Interviewer: The target is albonoursin synthase from Bacteroidota: MTKSLDEIIAERKSIRKYTDQPIDKQTIDKIIESARLAPSAVNFQPWKFYICRSEEAKQVVRDSYPREWFNTAQLYILACGNREQSWKRPCDGKDHLDIDIAIAVEHMVLKITELGLATCWVCNFNPQIVKDGLMLSENMESVVLLPIGYPDSIEANSNNKKRKSSEEITEWI

The starting minibinder is: GLIEEYVEVRDKERAALKNYGPGSPAFQYYSAKAMNLLIILVKMARDPKAYGVTDAELARILALHKDDDKMSAYDDV

The two are predicted to dock like this:
């Protein structure tokens, strides 16, 4: 029943078709807890997560990324950052916002996998549609959309994960 | 019209992908244009009477929308 971290990392993949089975609040709470526990630069935690579960919020999110498979999800989590709250590296000014958001989102992605759910890290959505439709404040930047659902059994069985070899991505120095 | 423009942009997107790859400026340009046009077309398809969309045009939009899912791999991590 309990999967190892290695198994969860190996199992996690982009899933682009979900069943219509609803996701209960207790499950959503576990997903959010994983994001809450993520590290961030200087512990600034410059994030906000919008749980898009109402039909109105789901339609806004679907309008921003109008792929048909995306509409099959019954839950969306929008990961946002506030660039005024993020740490900037003093020597060159590099803003750590996107890195902090990515860390928290990957915590959620692995947790979703552990819970027997599936997701896909969607980048290519229209953030202005989301900002207007969810009435996000001026300083709230939309970074990642997560459609979340129980995987379609055919898609869950597909083998499509390609990775460079360990030798290609490492250099001992 | 918009349907014809979408088809033309999508053809250029696919050609740019084939010739220059998914990281190329050409692919990124046409991919953004195609997505923006698709957003408009899908909105029109949800209320065809309000936008003056004929039954034939609606059928075309829905077929194009279904086929567009093939490009999803270039939208995510």
């Amino acid at each position: 029943m309990t999967k190892s971290l290695d198994e969860i990392i190996a199992e996690r993949k982009s899933i682009r078709k979900y069943t219509d089975q609803p996701i209960d609040k207790q499950t959503i709470d576990k997903i959010i807890e994983s994001a809450r526990l993520a590290p961030s630069a200087v512990n600034f935690q410059p994030w906000k997560f919008y749980i898009c579960r109402s039909e109105e919020a789901k339609q806004v999110v679907r309008d921003s990324y109008p792929r048909e498979w995306f509409n099959t999800a019954q839950l969306y989590i929008l990961a946002c950052g506030n660039r005024e709250q993020s740490w900037k590296r003093p020597c060159d000014g590099k803003d750590h916002l996107d890195i902090d958001i990515a860390i928290a989102v990957e915590h959620m992605v692995l947790k979703i996998t552990e819970l027997g759910l599936a997701t896909c890290w969607v980048c290519n959505f229209n953030p202005q549609i989301v900002k207007d439709g969810l009435m996000l404040s001026e300083n709230m930047e939309s970074v990642v959309l997560l459609p979340i659902g129980y995987p379609d059994s055919i898609e869950a069985n597909s083998n499509n994960k390609k990775r460079k070899s360990s030798e290609e991505i490492t250099e001992w120095i | 019209g918009l349907i014809e423009e979408y088809v033309e942009v999508r053809d250029k997107e696919r050609a740019a992908l084939k010739n220059y790859g998914p990281g190329s400026p050409a692919f990124q340009y046409y991919s953004a244009k195609a997505m923006n046009l698709l957003i408009i077309l899908v909105k029109m398809a949800r209320d065809p009477k309000a936008y003056g969309v004929t039954d034939a045009e609606l059928a075309r939009i829905l077929a194009l929308h279904k086929d567009d899912d093939k490009m999803s791999a270039y939208d995510d991590v």

Designer: Every structure and outcome here is a computed prediction, with no lab measurement behind it.

Interviewer: In the first trial, how would the binder substitutions Asp69Gln/Asp75Trp change the interaction with the target?

Designer: They are predicted to weaken it. Binder Asp69 hydrogen-bonds to the backbone of target Glu68 and Trp69. In the binder's tail, Asp75 forms a salt bridge with target Arg67 and hydrogen bonds with Tyr65 and Asn124. The variant has no reliable pose. Tryptophan probably cannot replace that polar network, though either substitution could be responsible.

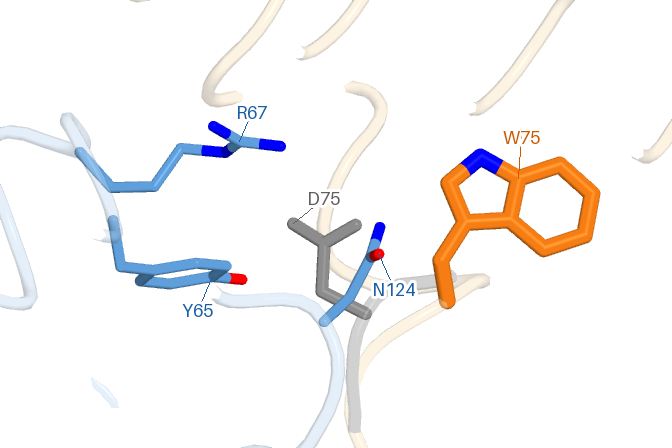
Binder Asp75Trp, with the old side chain gray, the new one orange, and target Tyr65, Arg67 and Asn124 blue. Here and below, any dashes link polar atoms that lie close in one sampled model; the text counts only contacts that most of the models share.

Interviewer: How would you characterise the impact of Met35Arg on the bound state?

Designer: The modelled bound state is destabilised. Met35, on the binder's second helix, rests against target Tyr65 and Pro66. Arginine's contacts are uncertain, but its charge plausibly suits those rings less than methionine's flexible, nonpolar chain does.

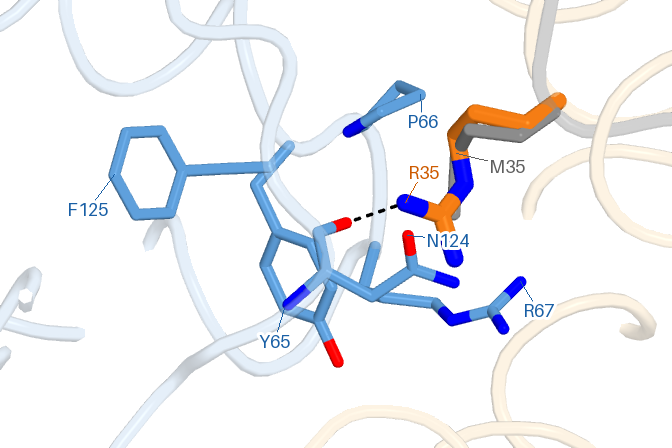
Binder Met35Arg with target Tyr65, Pro66, Arg67, Asn124 and Phe125.

Interviewer: Before I put His65Lys/Val77Gly on the order sheet, does it hurt binding?

Designer: Yes, predicted binding suffers. Binder His65 hydrogen-bonds to the backbone of target Pro66, while binder Val77 lies against target Trp121 and pairs with its backbone. The variant cannot be placed with confidence. Glycine removes a side chain and may loosen the tail, but its effect is not separated from lysine's.

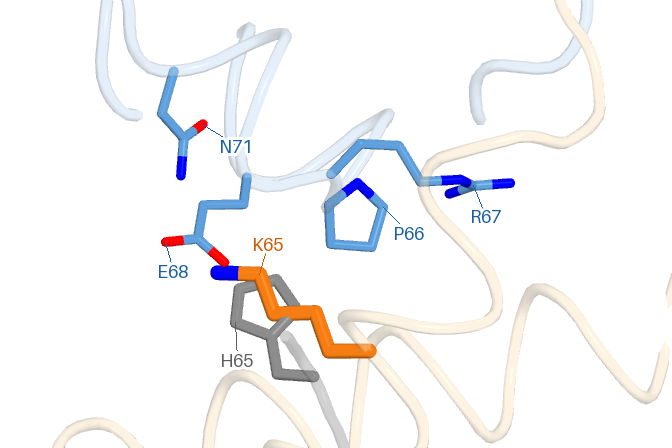
Binder His65Lys with target Pro66, Arg67, Glu68 and Asn71.

Interviewer: How would Asp68Ala/Asp76Thr change the binder's engagement with the target?

Designer: It strengthens predicted engagement, and both substitutions carry forward in the best design so far. Binder Ala68 trades a salt bridge with target Arg67 for packing, keeping its backbone hydrogen bond. Binder Thr76 replaces a salt bridge to target Arg16 with hydrogen bonds to Ser14 and Arg16. Elsewhere, binder Ser72 loses contact with target Trp69, and binder Asp75 loses its hydrogen bond to target Tyr65. A small hydroxyl group may suit the tail's polar surroundings, but neither substitution is tested alone.

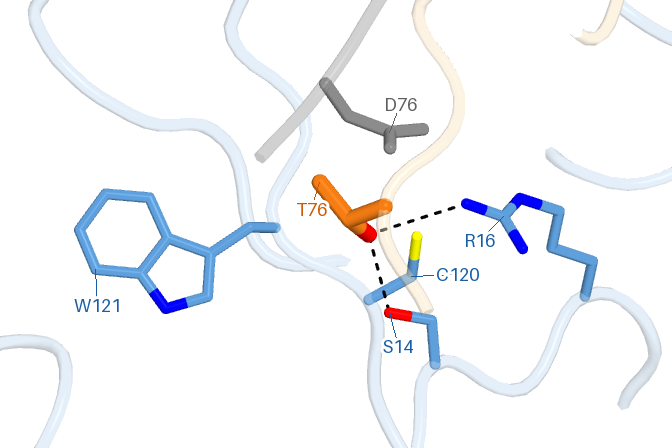
Binder Asp76Thr with target Ser14, Arg16, Cys120 and Trp121, the old binder laid onto the new pose.

Interviewer: For Ile39Trp, in which direction does binding move, if any?

Designer: Sharply downward, in the prediction. Binder Ile39 sits against target Pro66 and Ile129, a hydrophobic patch suited to a compact, branched chain. No dependable pose emerges with tryptophan, so crowding by its large ring is only an inference.

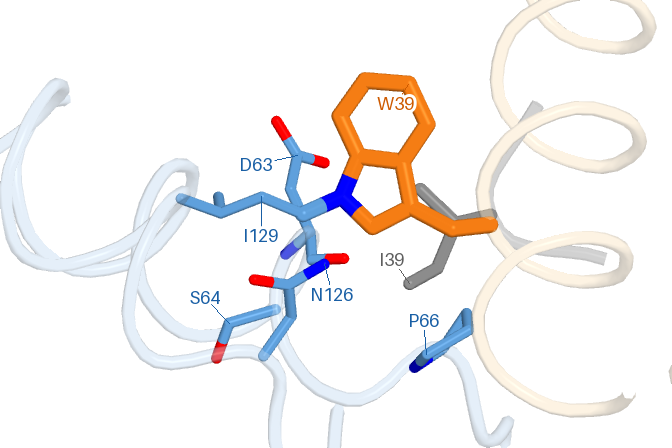
Binder Ile39Trp with target Asp63, Ser64, Pro66, Asn126 and Ile129.

Interviewer: Does Ile39Trp/Lys66His bring stronger binding than the best design so far?

Designer: No, computed binding is far weaker. Binder Lys66 lies against target Glu68, where a positive charge is a reasonable match. The new contacts are unresolved. Tryptophan already causes a large drop alone, and histidine does not rescue it.

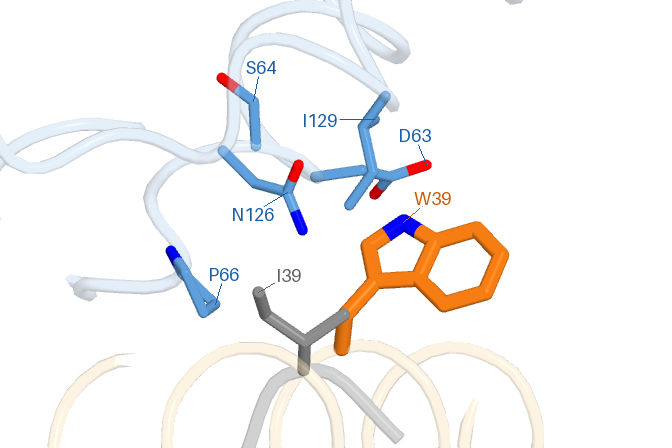
Binder Ile39Trp with target Asp63, Ser64, Pro66, Asn126 and Ile129.

Interviewer: How would Arg46Met change the interaction?

Designer: It is expected to weaken it. Binder Arg46 contacts Gln59 on a target helix and forms a salt bridge with nearby Asp63. Methionine keeps the Gln59 contact but cannot pair with the acid. That loss probably explains the decline, despite a new contact between binder Met35 and target Phe125.

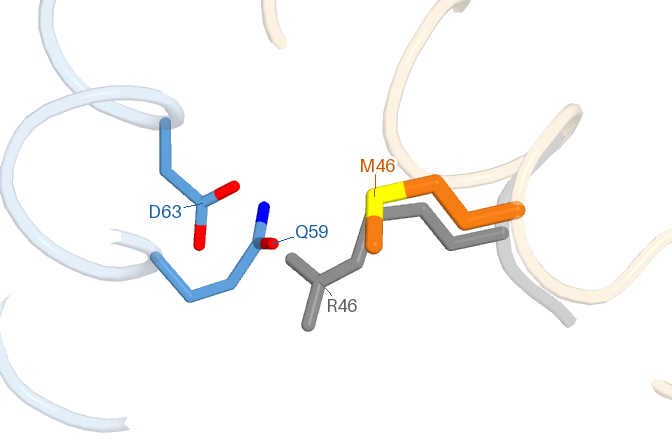
Binder Arg46Met with target Gln59 and Asp63.

Interviewer: What is the impact of Met35Tyr/Ala68Gln on the bound state?

Designer: It is greatly destabilised in the prediction. Beforehand, binder Met35 meets target Tyr65 and Pro66, and binder Ala68 meets target Arg67. Afterwards, there is no trustworthy pose. Both arginine and tyrosine may be too bulky or polar for binder position 35, although glutamine could contribute here.

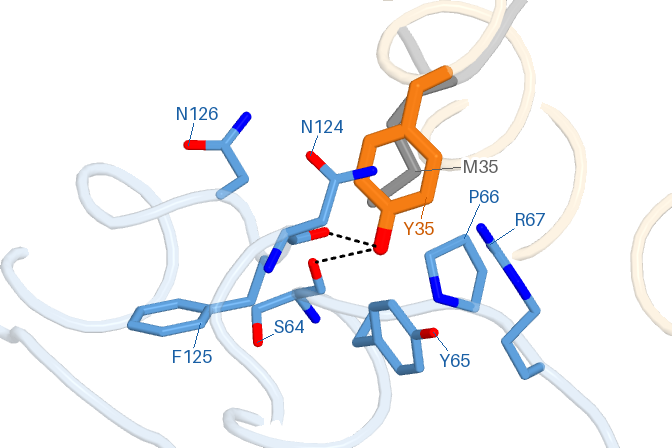
Binder Met35Tyr with target residues including Tyr65, Pro66, Arg67 and Phe125.

Interviewer: Before I order Asp69Lys/Tyr74Leu, does it hurt binding?

Designer: No, it is predicted to be essentially neutral, and is not carried forward. Binder Asp69 hydrogen-bonds to the backbone of target Glu68 and Trp69, but sits near Glu68's like charge. Lysine gives up those bonds and only grazes target Arg67 and Trp69. Binder position 74 loses its faint contact with target Asn124, while binder Ser72 regains target Trp69. Relief of repulsion might offset the lost bonds.

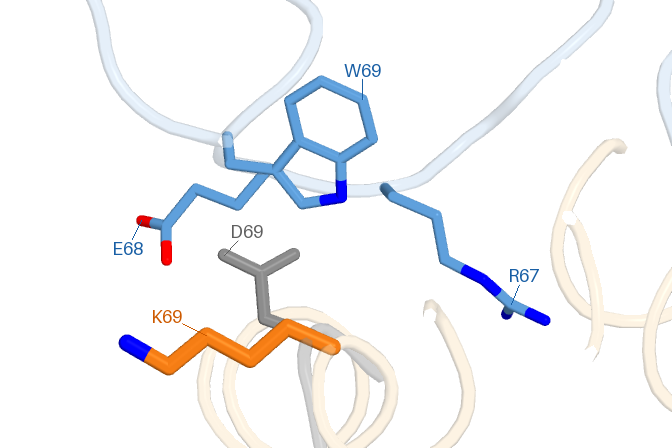
Binder Asp69Lys with target Arg67, Glu68 and Trp69.

Interviewer: How would Leu38Phe/Tyr74Asn change engagement?

Designer: It weakens modelled engagement. Binder Leu38 leans on target Pro66, whereas binder Tyr74 only brushes target Asn124. The variant's placement is uncertain. Phenylalanine may fit poorly against the proline, but this pair does not isolate it.

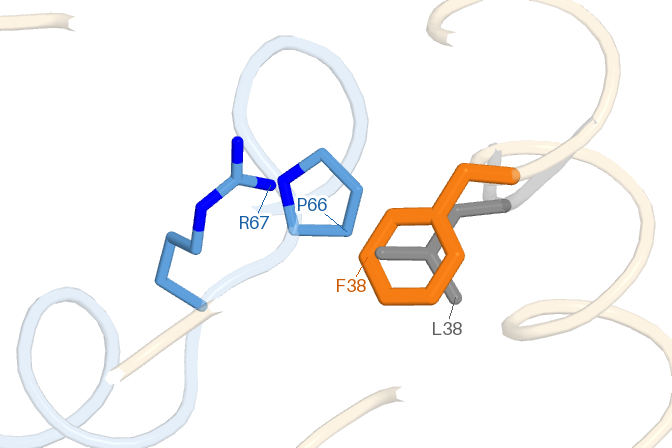
Binder Leu38Phe with target Pro66 and Arg67.

Interviewer: For His65Asn/Asp75His, what is the direction of any change?

Designer: Downward: predicted binding deteriorates. In the best design so far, binder His65 contacts target Arg67 and Glu68, and binder Asp75 contacts target Arg16. The replacements cannot be positioned reliably. Removing an acid beside arginine could be costly, as could losing the ring at binder position 65.

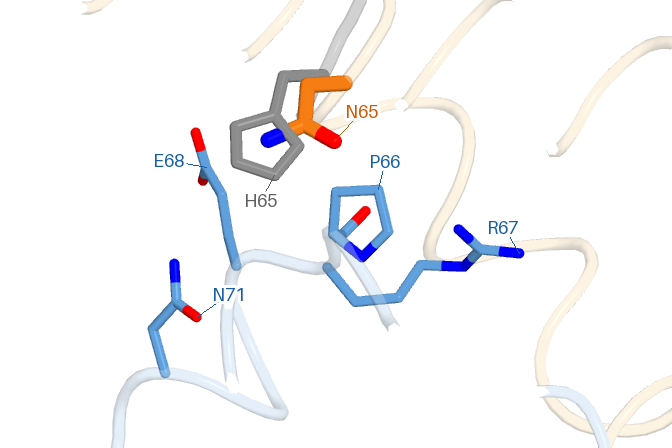
Binder His65Asn with target Pro66, Arg67, Glu68 and Asn71.

Interviewer: Does Ala73Glu bring stronger binding than the best design so far?

Designer: Yes, much stronger binding is predicted, and the substitution carries forward. Ala73, on the binder's third helix, has no consistent target contact, and glutamate only just reaches target Arg16. Binder Ser72 regains target Trp69 and binder Met35 gains target Arg67, while binder Thr76 loses its hydrogen bond to target Ser14. Those shifts also accompany the neutral Asp69Lys/Tyr74Leu, so the contacts do not explain the gain. Longer-range attraction to target Arg16 is one possibility.

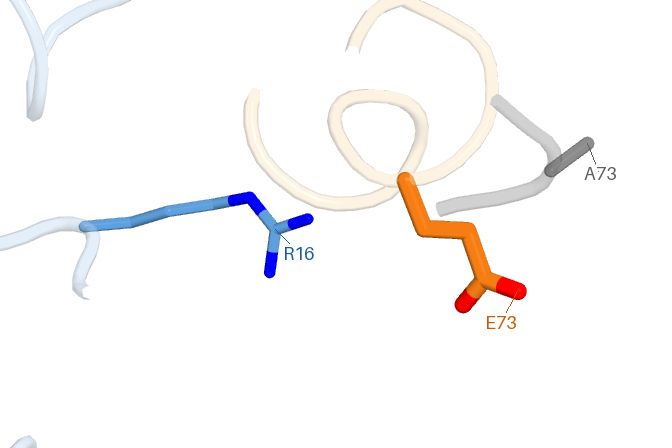
Binder Ala73Glu with target Arg16, the old binder laid onto the new pose.

Interviewer: How would Val42Lys/Asp69Asn change the interaction?

Designer: It would weaken it, according to the prediction. Binder Lys42 keeps valine's contact with target Pro66 and adds hydrogen bonds to target Asn71 and the Arg62 backbone. Binder Asn69 keeps aspartate's bonds to the target backbone and replaces the repulsion from target Glu68 with a hydrogen bond, though binder Lys66 loses contact with that glutamate. These mostly favorable contacts leave the decline unexplained. Stripping water from the new lysine may cost more than its bonds repay.

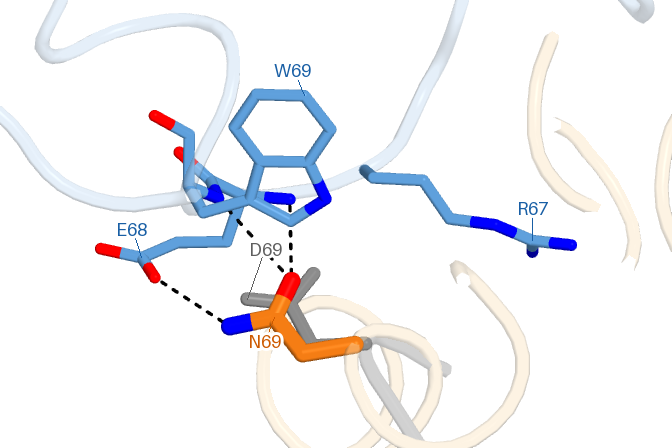
Binder Asp69Asn with target Arg67, Glu68 and Trp69.

Interviewer: How would you characterise the effect of Val77Leu on the bound state?

Designer: Its computed stability is about the same, so valine stays. Both binder residues lie against target Trp121 and use their backbone to hydrogen-bond with target Ser14 and Trp121. Those bonds need no particular side chain, which may explain why a slightly larger one is tolerated.

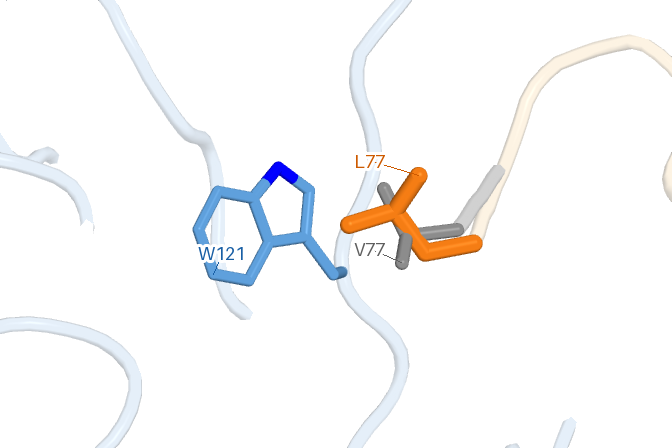
Binder Val77Leu with target Trp121.

Interviewer: Before Leu38Phe/Ile39Met goes on the order sheet, does it hurt binding?

Designer: Yes, binding is expected to suffer. Both binder positions still touch target Pro66, but methionine lacks isoleucine's contact with target Ile129. Binder His65 also loses its hydrogen bond to the target's Pro66 backbone, and binder Lys66 loses target Glu68. Shape seems to matter as well as hydrophobicity, though neither substitution can be blamed alone.

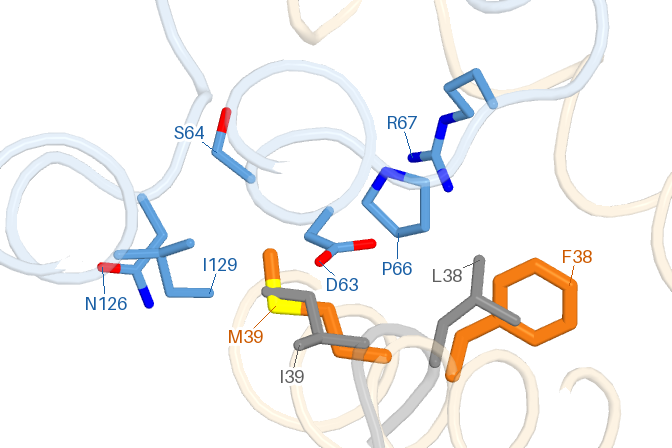
Binder Leu38Phe/Ile39Met with target residues including Pro66, Arg67 and Ile129.

Interviewer: Which design comes out best overall?

Designer: The one carrying Asp68Ala/Ala73Glu/Asp76Thr, which has a confidently modelled interface and far better predicted binding than the start: GLIEEYVEVRDKERAALKNYGPGSPAFQYYSAKAMNLLIILVKMARDPKAYGVTDAELARILALHKDADKMSEYDTV

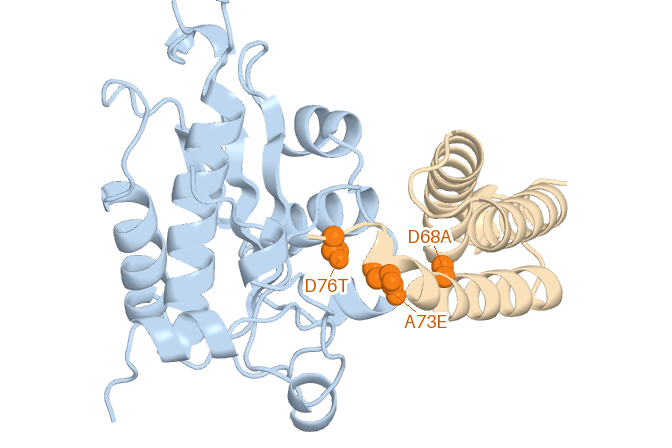
The whole final complex, with the target pale blue, the binder pale orange and side chains that differ from the start as orange spheres.

Interviewer: What does this target want from a binder?

Designer: The predictions favor a nonpolar face of binder Met35, Leu38, Ile39 and Val42 around target Pro66, with a positive binder Arg46 pairing with target Asp63. Binder His65, Asp69 and Ser72 supply hydrogen bonds to the target loop from Pro66 to Trp69, although that aspartate appears replaceable.

Toward the tail, they favor binder Glu73 near target Arg16 and, as a pair, the small, neutral binder Ala68 and Thr76. Binder Asp75 offers an acid to target Tyr65, Arg67 and Asn124, and either valine or leucine at binder position 77 suits target Trp121.

They argue against tryptophan at binder position 39, arginine at 35 and losing the charge at 46. More tentatively, since the evidence comes from paired substitutions, avoid other aromatic or charged residues on the nonpolar face, glycine at the binder's end, and replacing binder His65 or Asp75.